The target is a ricin-type beta-trefoil lectin domain protein from Streptomyces.

Target sequence: MPVADPLPTASTFTLKGTGSGRCLDVPNGQTGVQVQIYACSGNANQTITRTSAGELRVSGKCLAANADGTTTGTKVILWACNGKTSQQWSFRVDGSIVNRSNGLVLDVTGAGTANGAKVQLWTGLGTANQTWTRS

Starting nanobody, numbered sequentially along the chain: EVQLVESGGGTVQPGGSLRLSCEVSGTFFSIYRAGWDRQAPGKQRELVATIFSDGEAFYADSVKGRFAISRDKDKNTVYLEMNNLKPEDTAVYYCDVVTRNLVTGKYRRSWGQGTQVTVSS

Here is the predicted structure of the unmutated complex.
Amino acid sequence: MPVADPLPTASTFTLKGTGSGRCLDVPNGQTGVQVQIYACSGNANQTITRTSAGELRVSGKCLAANADGTTTGTKVILWACNGKTSQQWSFRVDGSIVNRSNGLVLDVTGAGTANGAKVQLWTGLGTANQTWTRS
Amino acid sequence: EVQLVESGGGTVQPGGSLRLSCEVSGTFFSIYRAGWDRQAPGKQRELVATIFSDGEAFYADSVKGRFAISRDKDKNTVYLEMNNLKPEDTAVYYCDVVTRNLVTGKYRRSWGQGTQVTVSS
Repeated sequence: MPVADPLPTASTFTLKGTGSGRCLDVPNGQTGVQVQIYACSGNANQTITRTSAGELRVSGKCLAANADGTTTGTKVILWACNGKTSQQWSFRVDGSIVNRSNGLVLDVTGAGTANGAKVQLWTGLGTANQTWTRS
Repeated sequence: EVQLVESGGGTVQPGGSLRLSCEVSGTFFSIYRAGWDRQAPGKQRELVATIFSDGEAFYADSVKGRFAISRDKDKNTVYLEMNNLKPEDTAVYYCDVVTRNLVTGKYRRSWGQGTQVTVSS
């Protein structure tokens, strides 16, 4: 049976969207801005460190459900780490990434594939715009 | 297509327990993901519990430790055990499933008509 929340041997990686071939990207590394997909660059704003608590850190800040939102369409932003489950994520073997506060998954809005397509929380549908690989 | 039948709602005193059931019926399907949403009057619908095909479950913080989601694979039935109920748990609860059609491979989201849960002293 697949491991529901495996931690890779290295805790730092990029997240590449299966549907787009692009990487999860924090525009200019800015806090409070909705994260997006963008051409994979290897830069710090696309470099993710996973902590033992399930945080996904970019430049020392945490990917978060905006305003601790629990509804579909909630924006995913970069924010100061606060220890809440809204900033904790579980990796699933099917490639989806689940927010621990609500059970919703990282979703590229509208199944967009272009640079700048926004990332939100949505119901897990098993689709390619909700599927990510680590590298 | 699949059909969902929710049951188990009702009125209960604070501290009480209820078990919701959602029976999924149809042909040539498997359940990829199931969950329970709730909506109180004047509030947005919220996902309170979800379970994936491998049994991994996730919960809203407001219900963690009190609610438990499970499934019976043989009966295609999803359960929500609700314990230590509080007045703020009063809502219509909707079963919310994503199924995979075993012939076409396509995923489809379906939800039920809802079942009322009322917690009153």

All structures and binding effects described here are computed predictions, not measurements.

What does Phe52Leu, in the binder's CDR2, do to the starting design? Predicted binding is far weaker. Phe52 rests against target Arg92, whereas the mutant cannot be placed reliably on the target. A flat aromatic ring can stack on arginine's charged group, which probably explains why leucine is a poor substitute. The starting design remains the template, the best design so far and the basis of the next mutant.

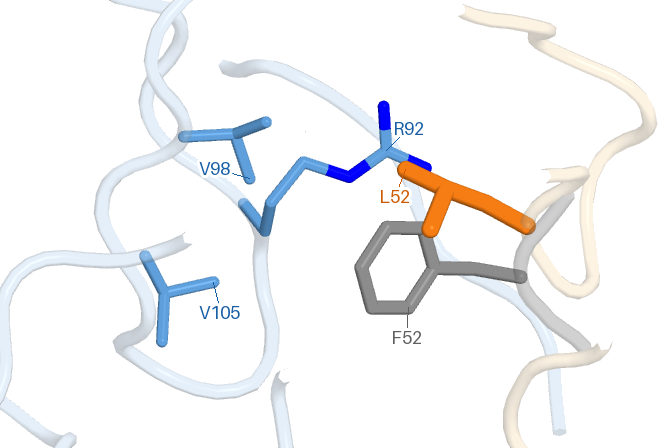
Phe52Leu beside target Arg92, Val98 and Val105, with the old side chain gray, the new one orange and target residues blue. These views use one predicted model apiece and draw its polar contacts as dashes; only those that persist from model to model count as bonds in the text.

How does Tyr107Asn, in CDR3, fare? The predicted effect is large and positive. Tyrosine lies against target Gly126, while asparagine forms a hydrogen bond to the backbone of target Leu125. A smaller side chain may fit this loop better, with the amide adding a polar contact. This mutant becomes the template.

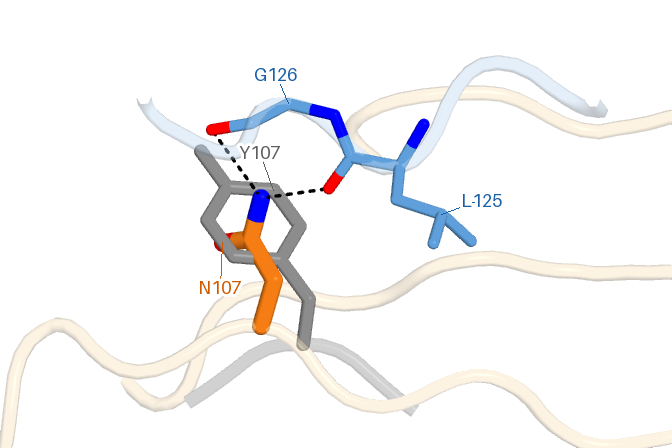
Tyr107Asn with target Leu125 and Gly126.

What follows from Arg33Asn/Tyr59Lys, in CDR1 and CDR2? Predicted binding is much weaker, and no dependable pose emerges. In the template, Arg33 hydrogen-bonds to the backbone of target Gly124, while Tyr59 only grazes the target loop from Arg100 to Asn102. Asparagine may be too short to reach that backbone, but either mutation could be responsible.

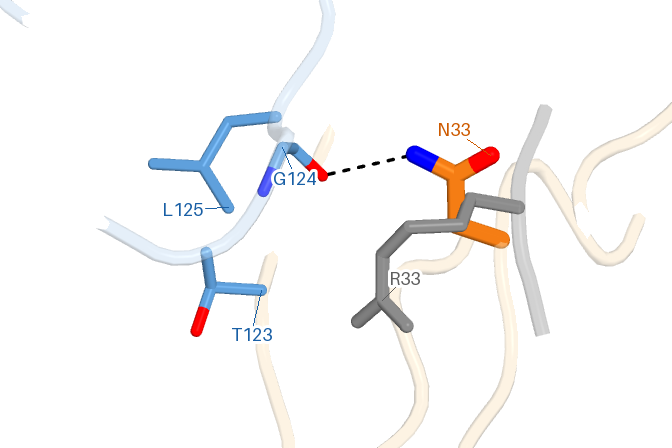
Arg33Asn near target Thr123, Gly124 and Leu125.

What about Tyr32Lys/Phe58Ile, in the same two loops? The pair has a strongly negative predicted effect. Tyr32 hydrogen-bonds to target Asp94 and lies against Leu125 and Gly126, while Phe58 covers target Ser90 and Val98. The mutant's placement is uncertain, plausibly because two broad rings are gone, though their contributions cannot be separated.

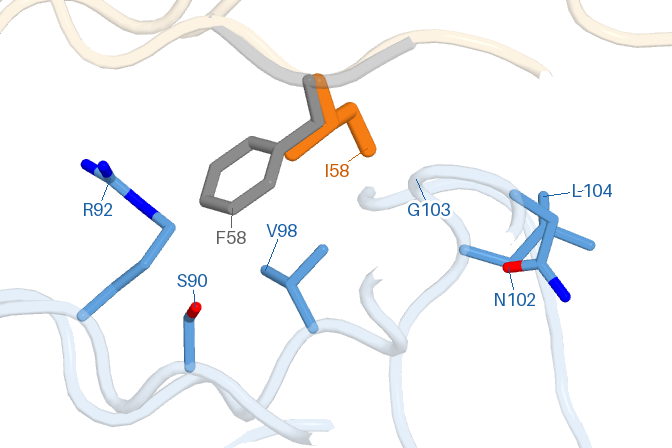
Phe58Ile laid onto the template's pose, near target Ser90, Arg92 and Val98.

How does the template respond to Ala34Met/Arg109His, in CDR1 and CDR3? Predicted binding is stronger, and both mutations are carried forward. His109 keeps arginine's packing against target Thr123 and Leu125 but gives up its hydrogen bond to Thr123. Position 34 has no consistent target contact before or after. These contacts do not explain the gain, and neither mutation can claim it alone.

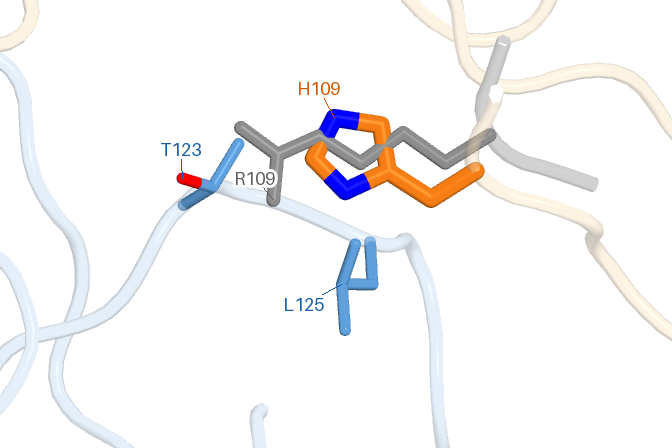
Arg109His beside target Thr123 and Leu125.

What happens with Tyr32His, which exchanges one CDR1 ring for another? Predicted binding becomes far weaker. Histidine touches target Gly126 and hydrogen-bonds to its backbone, but tyrosine's bond to target Asp94 and its packing against Asp94 and Leu125 disappear. Binder Asn107 also loses a bond to the Gly126 backbone. The shorter ring probably cannot span the gap between Asp94 and this loop.

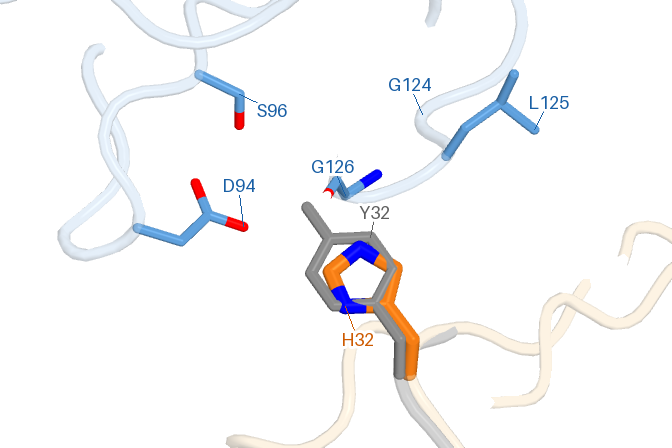
Tyr32His with target Asp94, Leu125 and Gly126.

What does Phe52Glu do by placing an acid in CDR2, near target Arg92? The predicted effect is strongly negative. Although glutamate could in principle pair with the arginine, the mutant finds no convincing pose. As with leucine, the likely cost is the ring that lay against Arg92, which already has acidic partners in binder Asp54 and Glu56.

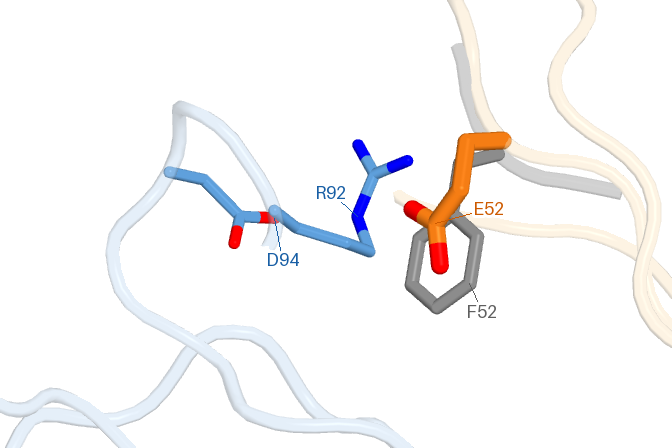
Phe52Glu laid onto the template's pose, with target Arg92 and Asp94.

How does Asp54Ser, also in CDR2, compare with the template? Its predicted binding is weaker. Aspartate forms a salt bridge with target Arg92, which the small, neutral serine hardly reaches. Binder Phe58 also loses its contact with Arg92, suggesting that the salt bridge helps position the arginine.

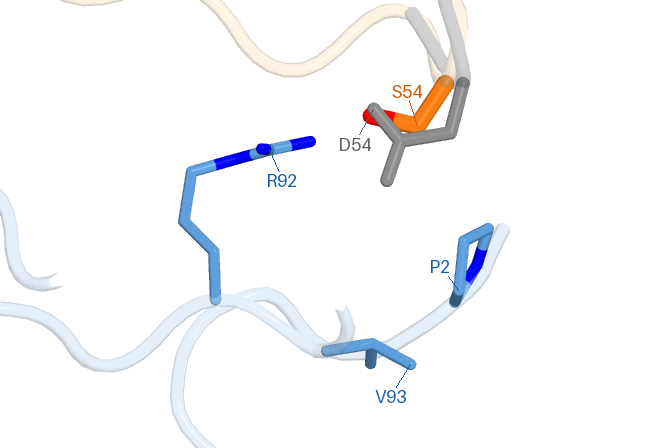
Asp54Ser near target Pro2, Arg92 and Val93.

What is the effect of Phe58Val in CDR2? Predicted binding is much weaker. The template's ring spreads across target Ser90, Arg92 and Val98, all on strands, and with valine the complex cannot be modelled with confidence. A short, branched side chain presumably covers too little of this surface, despite being hydrophobic.

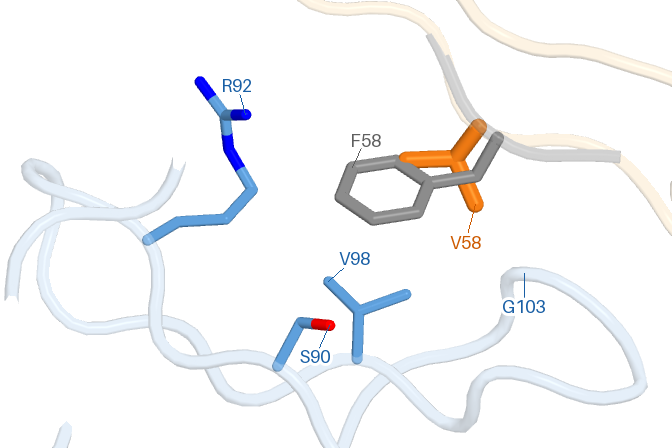
Phe58Val with target Ser90, Arg92, Val98 and Gly103.

What comes of Asp54Asn, which keeps this CDR2 residue's shape but makes it neutral? The predicted effect is negative. The salt bridge to target Arg92 becomes a hydrogen bond. Since both serine and asparagine fall short of aspartate, the charge itself appears to matter.

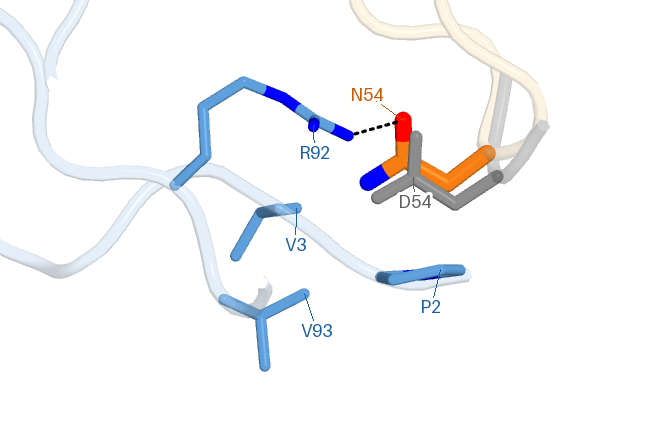
Asp54Asn near target Pro2, Val3, Arg92 and Val93.

And Phe58Trp, with a larger ring in CDR2? Predicted binding is far weaker. Phenylalanine's fit over target Ser90, Arg92 and Val98 gives way to an unresolved pose. Taken with the valine mutant, this suggests a site that selects for size and shape, where tryptophan is too bulky.

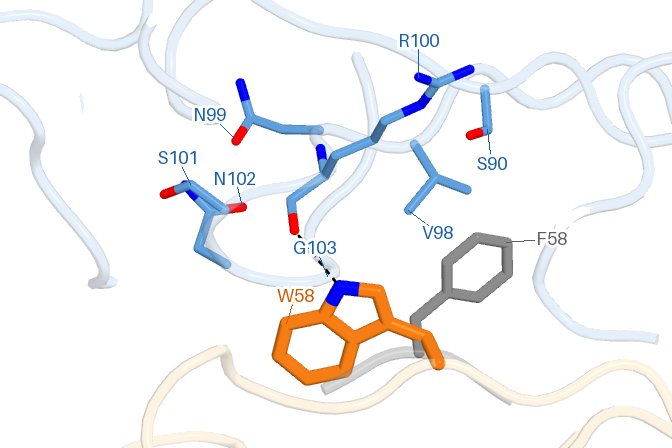
Phe58Trp with target Ser90 and the stretch from Val98 to Gly103.

How does Tyr59His/Asp96Phe, in CDR2 and CDR3, turn out? The predicted effect is large and negative. Position 59 still only brushes target Arg100 and Ser101, and position 96 loses a faint contact with target Thr123. Binder Arg33 and Asp61 gain hydrogen bonds to target Thr123 and Ser101 respectively, while binder Asn107 loses its bond to the Gly126 backbone. These mixed changes do not account for so large a drop.

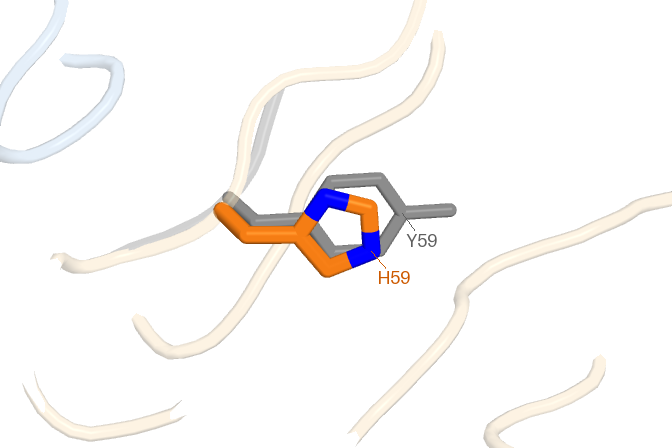
Tyr59His, with no target residue close enough to draw.

What does Phe52Tyr/Asn107Val do in those same loops? Predicted binding is stronger, and this mutant becomes the template. Tyr52 keeps an aromatic ring against target Arg92. Val107 trades asparagine's hydrogen bonds to the backbone of target Leu125 and Gly126 for packing against Thr127, and binder Arg33 gains a bond to target Thr123. The asparagine's bonds thus seem dispensable here, although the gain belongs to the pair.

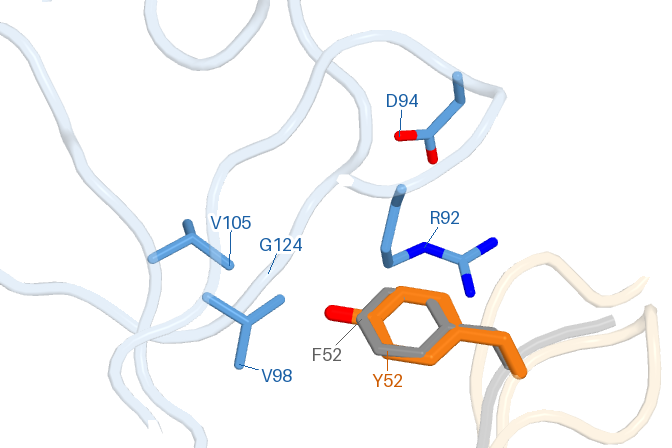
Phe52Tyr among target Arg92, Asp94, Val98 and Val105.

Where does Tyr52Trp/Val98Leu, again in CDR2 and CDR3, lead? It makes predicted binding much weaker. In the template, Tyr52 meets target Arg92 and binder Val98 meets target Leu125, but the mutant has no trustworthy pose. Both side chains grow, so crowding at either site is a plausible cause.

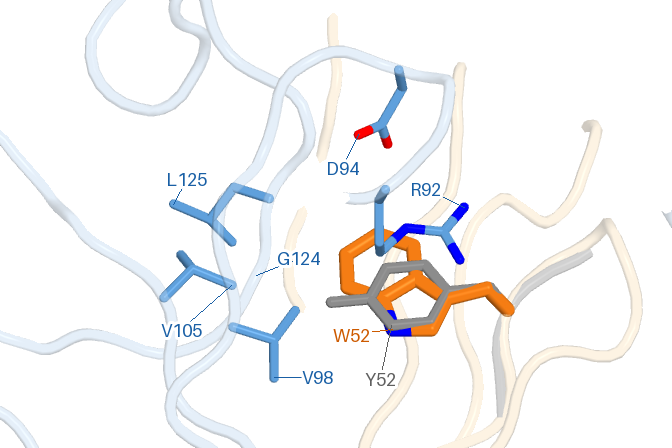
Tyr52Trp laid onto the template's pose, near target Arg92, Asp94 and Leu125.

What results from the CDR2 pair Asp54Ser/Tyr59Phe? The predicted effect is strongly negative. The salt bridge to target Arg92 is lost, while position 59 stays peripheral. Binder Tyr32 gains a hydrogen bond to Arg92 but stops packing against target Asp94, and binder Arg33 and Gln44 lose their bonds to target Thr123 and Thr71. Asp54Ser probably contributes, given its earlier result, but the template has since changed, so the extra loss cannot be assigned to Tyr59Phe.

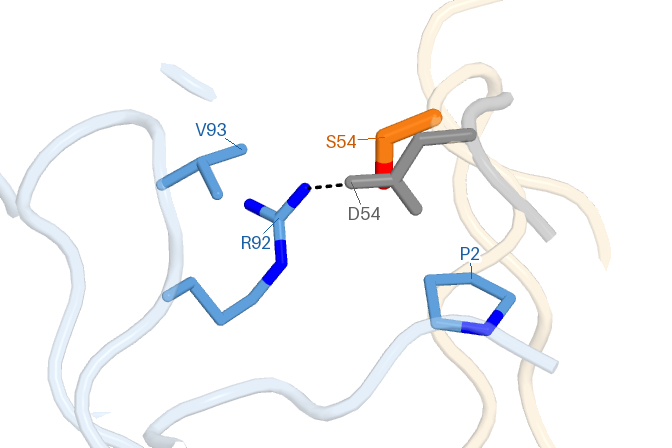
Asp54Ser beside target Pro2, Arg92 and Val93.

How does Tyr32Arg/Val98Ser, in CDR1 and CDR3, perform? Predicted binding is far weaker. Arg32 forms a salt bridge with target Asp94 and Ser98 hydrogen-bonds to the backbone of target Leu125, but both positions lose their packing against that leucine. Binder Arg33 also loses its bond to target Thr123, and binder Val107 leaves Thr127. The new polar contacts apparently cannot repay the lost packing.

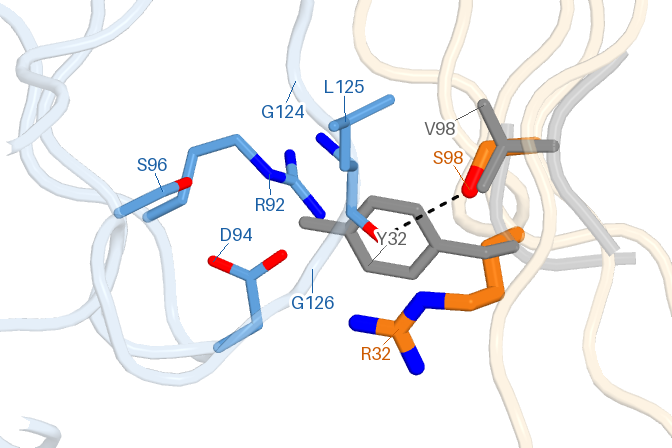
Tyr32Arg/Val98Ser with target Asp94, Leu125 and Gly126.

The best design overall carries Ala34Met/Phe52Tyr/Tyr107Val/Arg109His. Its predicted binding is far stronger than the starting design's, and its interface is modelled with confidence.

Final sequence: EVQLVESGGGTVQPGGSLRLSCEVSGTFFSIYRMGWDRQAPGKQRELVATIYSDGEAFYADSVKGRFAISRDKDKNTVYLEMNNLKPEDTAVYYCDVVTRNLVTGKVRHSWGQGTQVTVSS

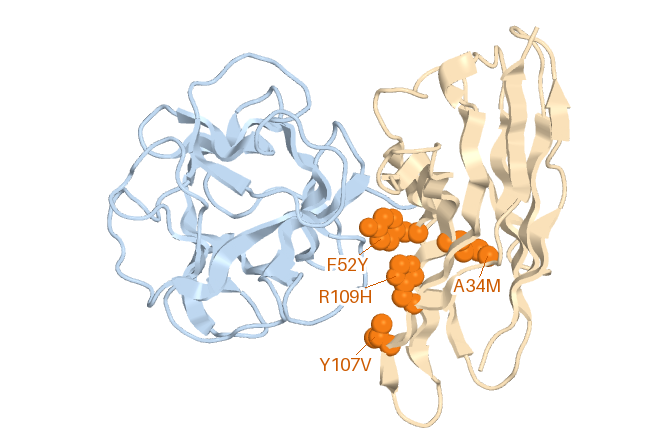
The whole final complex, with the target pale blue, the binder pale orange and side chains that differ from the start as orange spheres.

The predictions favor a binder that surrounds target Arg92 with rings and acids: tyrosine or phenylalanine at 52, phenylalanine at 58 and a negative charge at 54, alongside the untested Glu56. They also favor Tyr32, which links target Asp94 to the loop from Thr123 to Thr127. That loop is met by binder Arg33, Val98, His109 and a compact residue at 107, either valine or asparagine. The evidence for positions 33, 98 and 109, like that for Met34, comes only from paired mutations. Binder framework residues Gln44, Leu47, Asp61 and Lys64 extend the interface but are untested.

The predictions argue against removing or enlarging the rings at 52 and 58, neutralizing Asp54, or exchanging the packing around target Leu125 for polar contacts. Binder Tyr59 and Asp96 are also safer left alone, since every pair that changes either has weaker predicted binding.